The target is a bacterial MIP18 family-like domain-containing protein.

Target sequence: MIDEPEKLKQKVLAALGAVRDPSTGMQVTDLPLLDKLEIDENGVIITLTPSSNICPLIFKLGDDMKRAAKQAAPDLPIRFIINNHRQKREVEECLSDI

Starting nanobody, numbered sequentially along the chain: QVQLQESGGGLVQAGGSLRLSCAASGTTSSINLMGWYRQAPGKEREFVAAINILGNTNYADSVKGRFTISRDNAKNTVYLQMNSLKPEDTAVYYCAVSSHIHRLPPDEAYWGQGTQVTVSS

Here is the predicted structure of the unmutated complex.
Amino acid sequence: MIDEPEKLKQKVLAALGAVRDPSTGMQVTDLPLLDKLEIDENGVIITLTPSSNICPLIFKLGDDMKRAAKQAAPDLPIRFIINNHRQKREVEECLSDI
Amino acid sequence: QVQLQESGGGLVQAGGSLRLSCAASGTTSSINLMGWYRQAPGKEREFVAAINILGNTNYADSVKGRFTISRDNAKNTVYLQMNSLKPEDTAVYYCAVSSHIHRLPPDEAYWGQGTQVTVSS
């Protein structure tokens, strides 16, 4: 059971702030790529919406975000929803916990 | 489902101040961005201000320097402090919330019922 989901969301956001886009140097939390962050009873859900449907960095940045989120919420599955990407299913399957 | 309750509207003289509040209830854990729109009679609904869960704010040019948006994450409440009010600020003010962190698309937002603000000259 998730106790105080708003505190957990803030902890995850703080952890995601350590992840930077290597091309711009910006924190991923400041990028439109990080579109939604949700906590439900089943875990953490991260929605990514890249500006290009062929973004080559989606796997690497997604993996960096997953590792950061796992540090903040080690007991919860991390799931990804990918919008606007031609490899949506493959990225979601690669990044999401089973 | 998210429910929104606006308060703080009313009648005020030009140059005066009002503070609007909007409290969200229900499944609020998905709320990442909160904001305000307004609609004057005979005009389209227009963006006023928004604040996201990171504390980033955005304002329409017409209100910059006069209006201040803030939020209380523990209470899922957004506030709009409106100073130096003008007759052209007269409108119904709508609270809006979104699960997006960086955008507030009107067709994906949850909307309040609105609160009337009237600024007399």
């Amino acid at each position: 059971m998730i106790d105080e989901p708003e505190k957990l969301k803030q902890k995850v956001l703080a952890a995601l702030g350590a992840v930077r886009d290597p091309s711009t140097g910006m924190q991923v939390t400041d990028l439109p790529l990080l579109d939604k962050l949700e906590i439900d009873e089943n875990g953490v859900i991260i929605t990514l919406t890249p500006s290009s449907n062929i973004c080559p960095l989606i796997f690497k940045l997604g993996d960096d975000m997953k590792r950061a989120a796992k540090q903040a919420a080690p007991d919860l599955p991390i799931r990804f929803i990918i919008n606007n990407h031609r490899q949506k299913r493959e990225v979601e399957e690669c990044l999401s916990d089973i | 489902q998210v429910q929104l309750q606006e308060s703080g509207g009313g009648l005020v003289q030009a140059g005066g101040s009002l503070r609007l509040s909007c409290a969200a209830s229900g499944t609020t854990s998905s709320i990442n961005l909160m904001g305000w729109y307004r609609q004057a009679p005979g005009k389209e609904r227009e963006f006023v201000a928004a604040i996201n869960i990171l504390g980033n704010t955005n304002y329409a040019d017409s209100v910059k320097g006069r209006f201040t948006i803030s939020r209380d994450n523990a209470k899922n409440t957004v506030y709009l402090q409106m100073n130096s009010l003008k007759p052209e600020d007269t409108a119904v003010y709508y609270c809006a919330v979104s699960s997006h962190i960086h955008r507030l698309p009107p067709d994906e937002a949850y909307w309040g019922q609105g609160t009337q603000v009237t600024v007399s000259s």

All structures and binding changes described here come from computation, not from lab measurements.

## Ile53Arg/Ser99Asp/Arg103Thr

Next to the starting nanobody, our first baseline, the Ile53Arg/Ser99Asp/Arg103Thr variant is predicted to bind far worse. Originally, Ile53 in CDR2 rests against target Lys9, Gln10 and Leu13. In CDR3, Ser99 hydrogen-bonds to target Lys36, and Arg103 forms a salt bridge with target Asp35. The variant cannot be placed reliably on the target, and no single substitution can take the blame. All three are dropped.

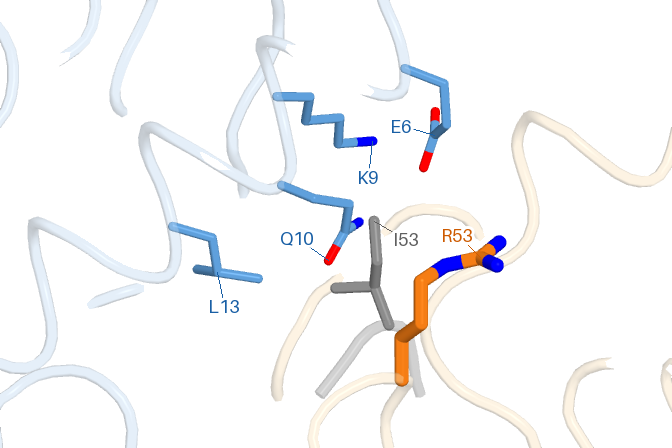
Ile53Arg, with the old side chain in gray, the new one in orange, and target Glu6, Lys9, Gln10 and Leu13 in blue. The close-ups each come from a single predicted structure, whose polar contacts are dashed; a bond that most other predictions lack is treated as absent in the text.

## Ile53Val

For the Ile53Val variant, predicted binding improves. Valine is one carbon smaller than isoleucine but still reaches target Leu13, and its backbone now hydrogen-bonds to target Gln10. The trimmed side chain may let CDR2 settle more comfortably against this helix while keeping its hydrophobic contact. Val53 joins the baseline.

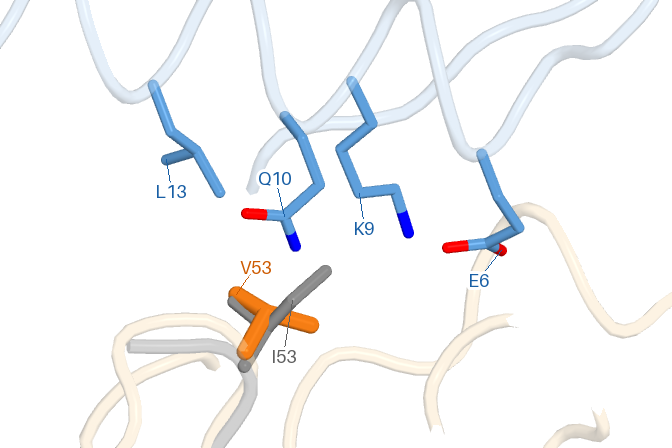
Ile53Val beside target Glu6, Lys9, Gln10 and Leu13.

## Leu33Thr

Leu33Thr versus the baseline: the variant is expected to bind tighter. Neither leucine nor threonine at this CDR1 position makes lasting contact with the target, so the contacts do not explain the gain. An indirect effect on loop shape is possible. Thr33 is carried forward alongside Val53.

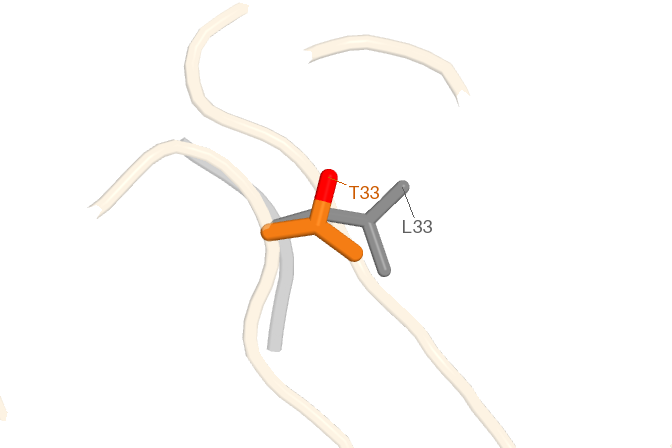
Leu33Thr, with no target residue near enough to be drawn.

## Ile101Asn

Compared with the baseline, the Ile101Asn variant binds far worse in the prediction. Ile101, in CDR3, lies against target Leu34, Asp35 and Lys36, and its backbone pairs with that of Asp35 through a hydrogen bond. With asparagine, no dependable bound arrangement emerges. A polar amide is probably a poor replacement for hydrocarbon in this closely packed spot, and Ile101 stays.

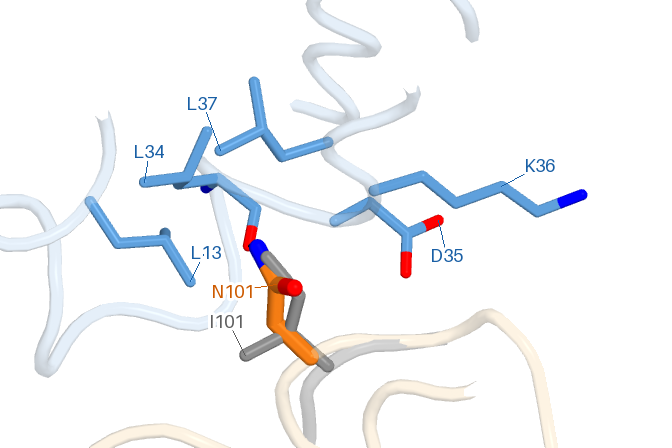
Ile101Asn among target Leu13, Leu34, Asp35, Lys36 and Leu37.

## Ser99Trp

With Ser99Trp, modelled binding deteriorates. The binder's serine both touches target Lys36 and hydrogen-bonds to it, whereas tryptophan only leans on it. The large ring apparently offers too little to make up for the lost polar contact, so the baseline keeps serine.

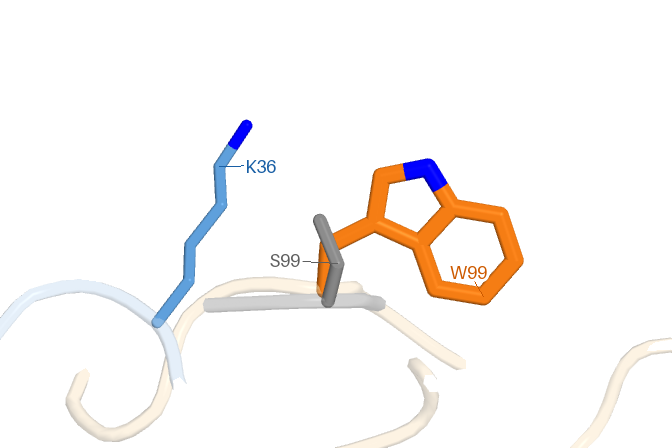
Ser99Trp next to target Lys36.

## Ile101Thr

Set Ile101Thr against the baseline, and the variant's predicted binding is much weaker. Threonine preserves the backbone pairing with target Asp35 and adds hydrogen bonds to the backbones of Leu34 and Asp35, but no longer packs against Leu34. Binder Arg103 and Glu108 gain salt bridges to target Asp35 and Lys36, respectively.

Meanwhile, binder Val53, Leu54 and Ser99 lose contacts with target Gln10, Leu13 and Lys36, in that order. The new polar interactions seem unable to replace the fit that isoleucine provides, and the substitution is discarded.

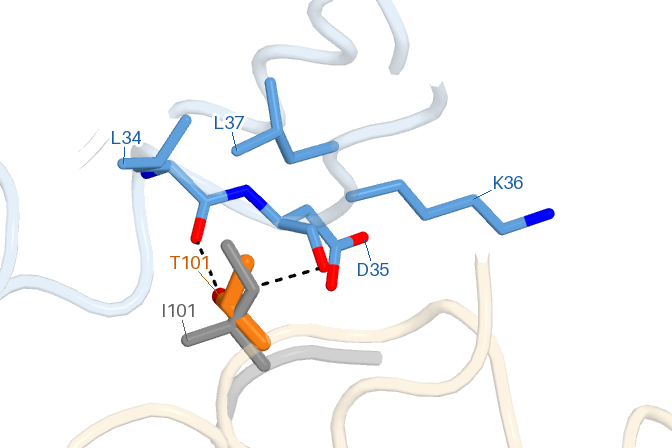
Ile101Thr with target Leu34, Asp35, Lys36 and Leu37.

## Asn32Glu/Val53Tyr/Ile101Tyr

Next to the baseline, the Asn32Glu/Val53Tyr/Ile101Tyr variant is computed to bind far worse. Asn32 in CDR1 normally hydrogen-bonds to target Lys9 and the backbone of Leu37, while Val53 and Ile101 supply compact hydrophobic contacts from the other two loops. All three replacements are larger, so crowding is plausible, but there is no trustworthy model of the complex in which to check. None is kept.

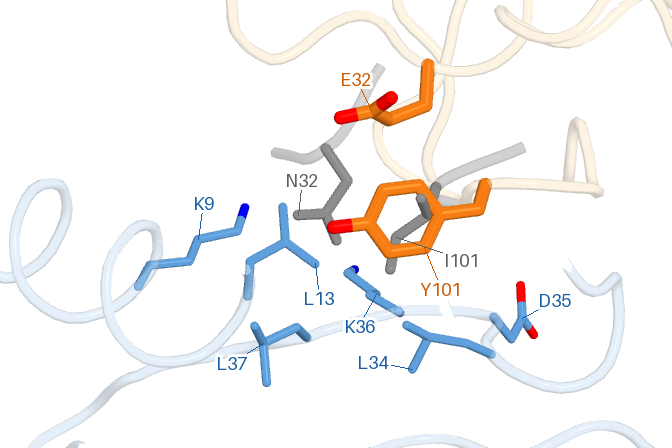
Ile101Tyr and Asn32Glu near target Lys9, Leu13 and Leu34 through Leu37.

## Ser29Arg

For the Ser29Arg variant, binding is expected to stay about the same. This CDR1 residue keeps its backbone hydrogen bond to target Lys9. Serine's packing and hydrogen bond with target Ile39 give way to arginine lying against target Asp40, without a salt bridge. The exchange looks roughly even, and Ser29 remains.

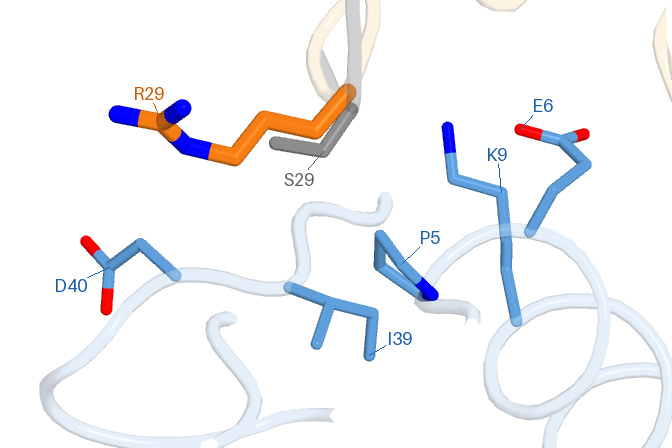
Ser29Arg amid target Pro5, Glu6, Lys9, Ile39 and Asp40.

## Leu54Gln/Ser99Tyr/Ile101Phe

Leu54Gln/Ser99Tyr/Ile101Phe versus the baseline: predicted binding is far weaker. Leu54 in CDR2 ordinarily sits against target Leu13 and Thr29. The variant makes that position polar and puts two aromatic rings where CDR3 meets target Leu34 through Lys36. Its placement on the target is too uncertain to show new contacts, and the three effects cannot be separated. The baseline stands.

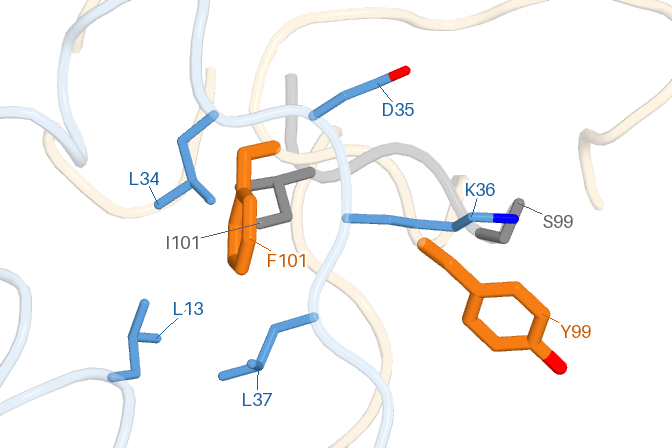
Ile101Phe and Ser99Tyr beside target Leu13 and Leu34 through Leu37.

## Asn56Thr

Relative to the baseline, the Asn56Thr variant is predicted to bind about equally well. Asn56 in CDR2 only grazes target Asp30, and threonine has no persistent partner. This peripheral position appears to contribute little with either side chain, and the substitution is not adopted.

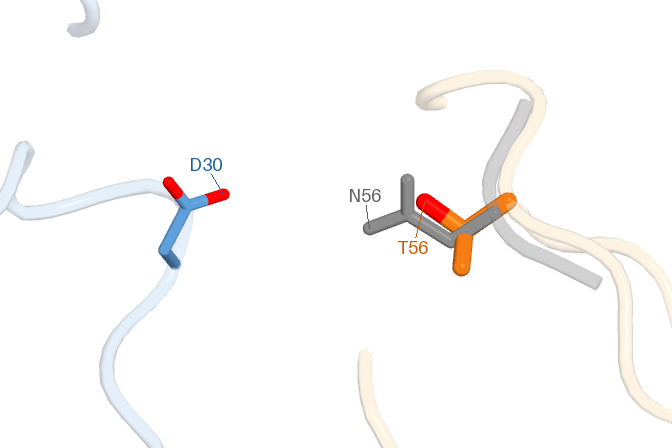
Asn56Thr near target Asp30.

## Ile31Val

With Ile31Val, computed binding is essentially unchanged. This CDR1 residue hydrogen-bonds to target Lys9 through its backbone, which valine does as well. Because the contact does not use the side chain, removing one carbon probably matters little. Ile31 is retained.

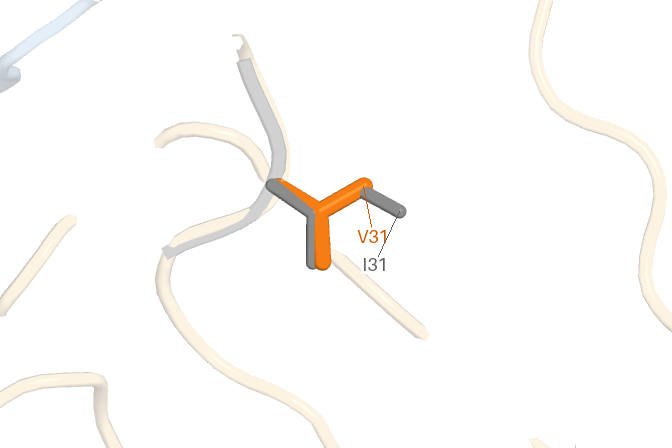
Ile31Val, with no target residue within drawing range.

## Leu54Phe

Weighed against the baseline, the Leu54Phe variant is expected to bind more weakly. Phenylalanine touches target Leu13 and Thr29 just as leucine does, but the binder's neighboring Val53 loses its backbone hydrogen bond to target Gln10. The bulkier ring may nudge CDR2 out of position, suggesting that shape matters here as well as hydrophobicity. Leucine stays.

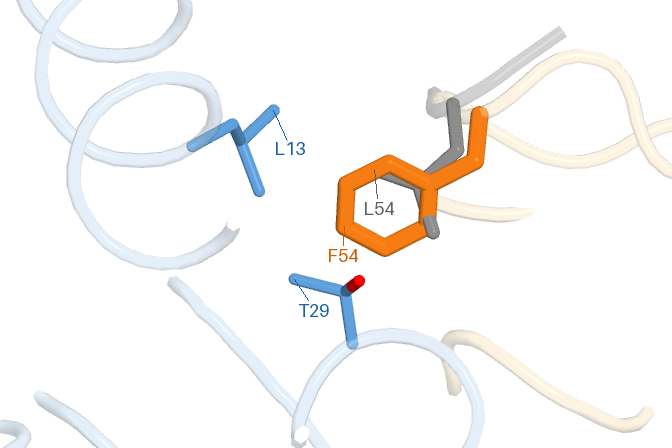
Leu54Phe against target Leu13 and Thr29.

## Thr28Arg

Next to the baseline, the Thr28Arg variant binds about as well in the model. Thr28 in CDR1 merely brushes target Glu6, while arginine reaches target Asp40 and forms a salt bridge with Glu41. Binder Asn76 gains a hydrogen bond to target Glu6, and binder Ser29 now uses its own backbone to bond to that of target Ile39. However, Val53 loses its bond to target Gln10. An added salt bridge need not bring a net gain, and this one is not carried forward.

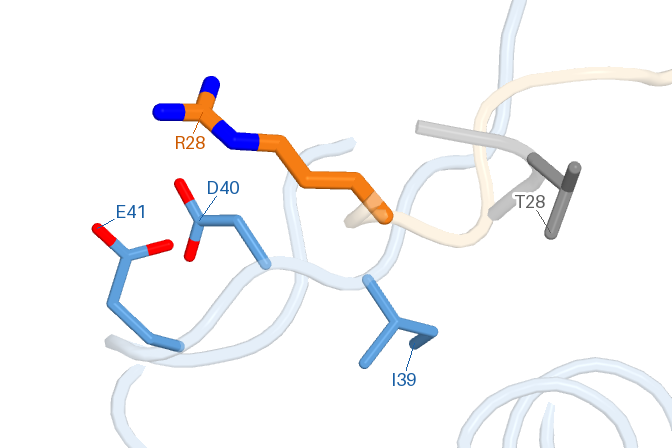
Thr28Arg, with the old binder overlaid on the new pose, beside target Ile39, Asp40 and Glu41.

## His100Gly

For the His100Gly variant, predicted binding declines. His100 in CDR3 hydrogen-bonds to target Asp35 and rests on Lys36, and glycine hardly reaches either. Binder Arg103 picks up a salt bridge to target Asp35 but also approaches the positively charged Lys36. The missing side chain, perhaps together with a floppier loop, likely accounts for the decline. His100 is kept.

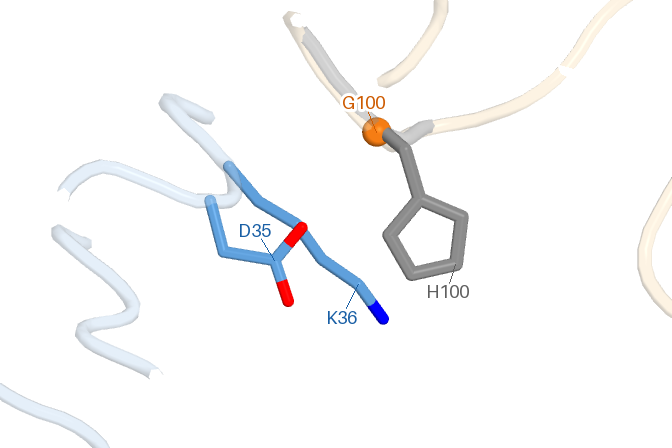
His100Gly next to target Asp35 and Lys36.

## His102Ile

His102Ile versus the baseline: the variant is predicted to bind much more weakly. His102 in CDR3 hydrogen-bonds to the backbones of target Thr29, Leu31 and Leu34, and nestles against target Asp30, Leu31 and Pro32. Isoleucine's side chain cannot form hydrogen bonds, which may be why no convincing complex emerges. The baseline holds on to histidine.

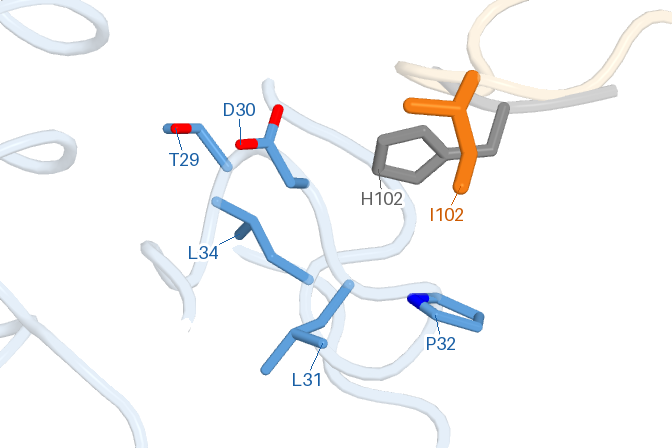
His102Ile among target Thr29, Asp30, Leu31, Pro32 and Leu34.

## Leu54Gln

Compared with the baseline, Leu54Gln on its own is expected to bind worse. Glutamine keeps the contact with target Thr29 and adds a hydrogen bond to it, but lets go of target Leu13. The leucine-to-leucine packing seems to be worth more than the new polar bond, so the substitution is dropped.

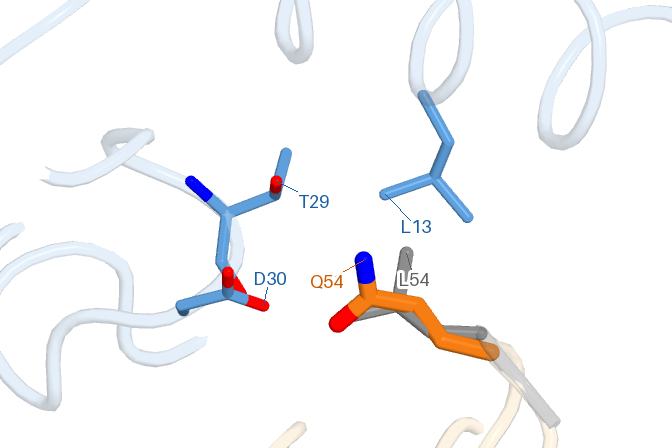
Leu54Gln with target Leu13, Thr29 and Asp30.

## Thr28Gly/Ser30Ile/Ser99Arg

For the Thr28Gly/Ser30Ile/Ser99Arg variant, modelled binding improves. Arg99 gives up serine's hydrogen bond to target Lys36, still lies against that residue despite their shared positive charge, and forms a salt bridge with target Glu38. In CDR1, Ile30 rests on the same glutamate, as serine did, and Gly28 skims target Pro5, Glu6 and Ile39.

Between those two, binder Ser29 gains hydrogen bonds to target Glu6 and Lys9 and switches to backbone pairing with target Ile39. Either the salt bridge or a resettled CDR1 could be responsible, since none of these substitutions is tested alone. All three enter the baseline.

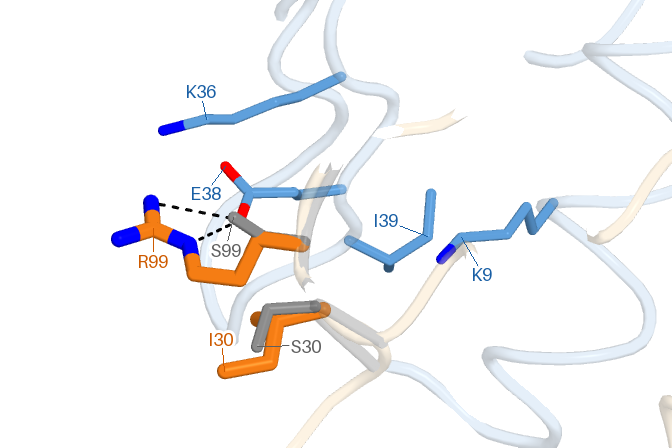
Ser99Arg and Ser30Ile beside target Lys9, Lys36, Glu38 and Ile39.

## Leu54Glu

Set against this new baseline, the Leu54Glu variant has weaker predicted binding. Glutamate still touches target Leu13 and Thr29 and hydrogen-bonds to the latter, but it brings a negative charge close to target Asp30. Binder Val53 and His102 also lose their hydrogen bonds to target Gln10 and Thr29, respectively. Charge repulsion may be unsettling the surrounding contacts, and Leu54 remains.

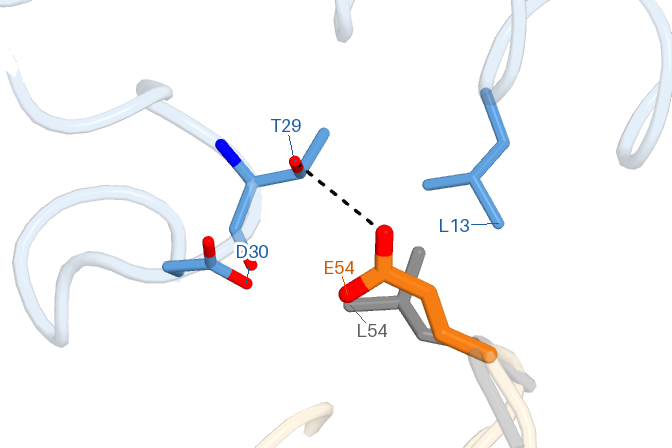
Leu54Glu near target Leu13, Thr29 and Asp30.

## Asn32Asp

Next to the baseline, the Asn32Asp variant is computed to bind far worse. Aspartate forms a salt bridge with target Lys9 but loses the hydrogen bond to the backbone of target Leu37, probably because it lacks asparagine's donor group. Binder Ser29 also loses its packing on target Pro5, its hydrogen bond to Glu6 and its backbone bond to Lys9. A salt bridge from binder Arg103 to target Asp35 does not compensate, and Asn32 stays.

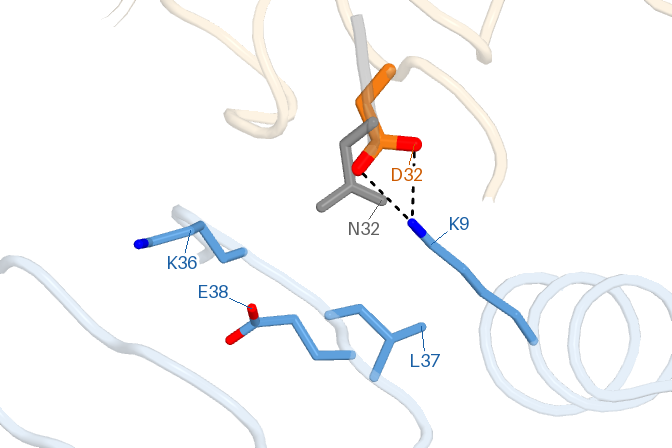
Asn32Asp with target Lys9, Lys36, Leu37 and Glu38.

## The resulting design

The best design overall is Thr28Gly/Ser30Ile/Leu33Thr/Ile53Val/Ser99Arg. It has a confidently modelled interface and is predicted to bind far better than the starting nanobody.

Final sequence: QVQLQESGGGLVQAGGSLRLSCAASGTGSIINTMGWYRQAPGKEREFVAAINVLGNTNYADSVKGRFTISRDNAKNTVYLQMNSLKPEDTAVYYCAVSRHIHRLPPDEAYWGQGTQVTVSS

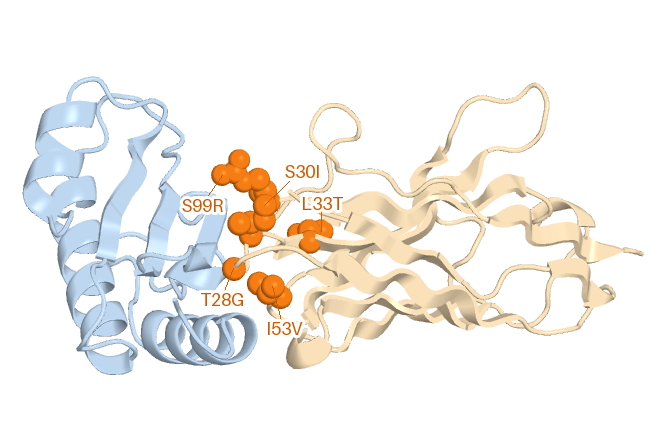
The whole final complex, with the target in pale blue, the binder in pale orange, and side chains that differ from the start as orange spheres.

## What this target wants

The predictions favor a binder that grips the target's exposed backbone with three well-matched residues. Position 101 prefers hydrophobic isoleucine against target Leu34 through Lys36. Position 102 suits histidine, which can hydrogen-bond to the backbone around the adjacent target loop. Position 32 suits asparagine, whose neutral amide links target Lys9 and Leu37. Every replacement tried at these sites sharply lowers predicted binding.

Around target Leu13, the models favor modest aliphatic side chains: valine at binder position 53 and leucine at 54. Binder His100 is worth keeping for its contact with target Asp35. Arg99, reaching target Glu38, is favored as a package with binder Gly28 and Ile30, and Thr33 helps without a direct contact. Binder positions 28, 29, 31 and 56 tolerate the single substitutions tried.

The predictions argue against polar residues at binder position 101, aromatic, polar or acidic ones at 54, tryptophan at 99 and glycine at 100. They also discourage chasing a new hydrogen bond or salt bridge at the cost of the packing and backbone bonds made by positions 32, 54 and 101.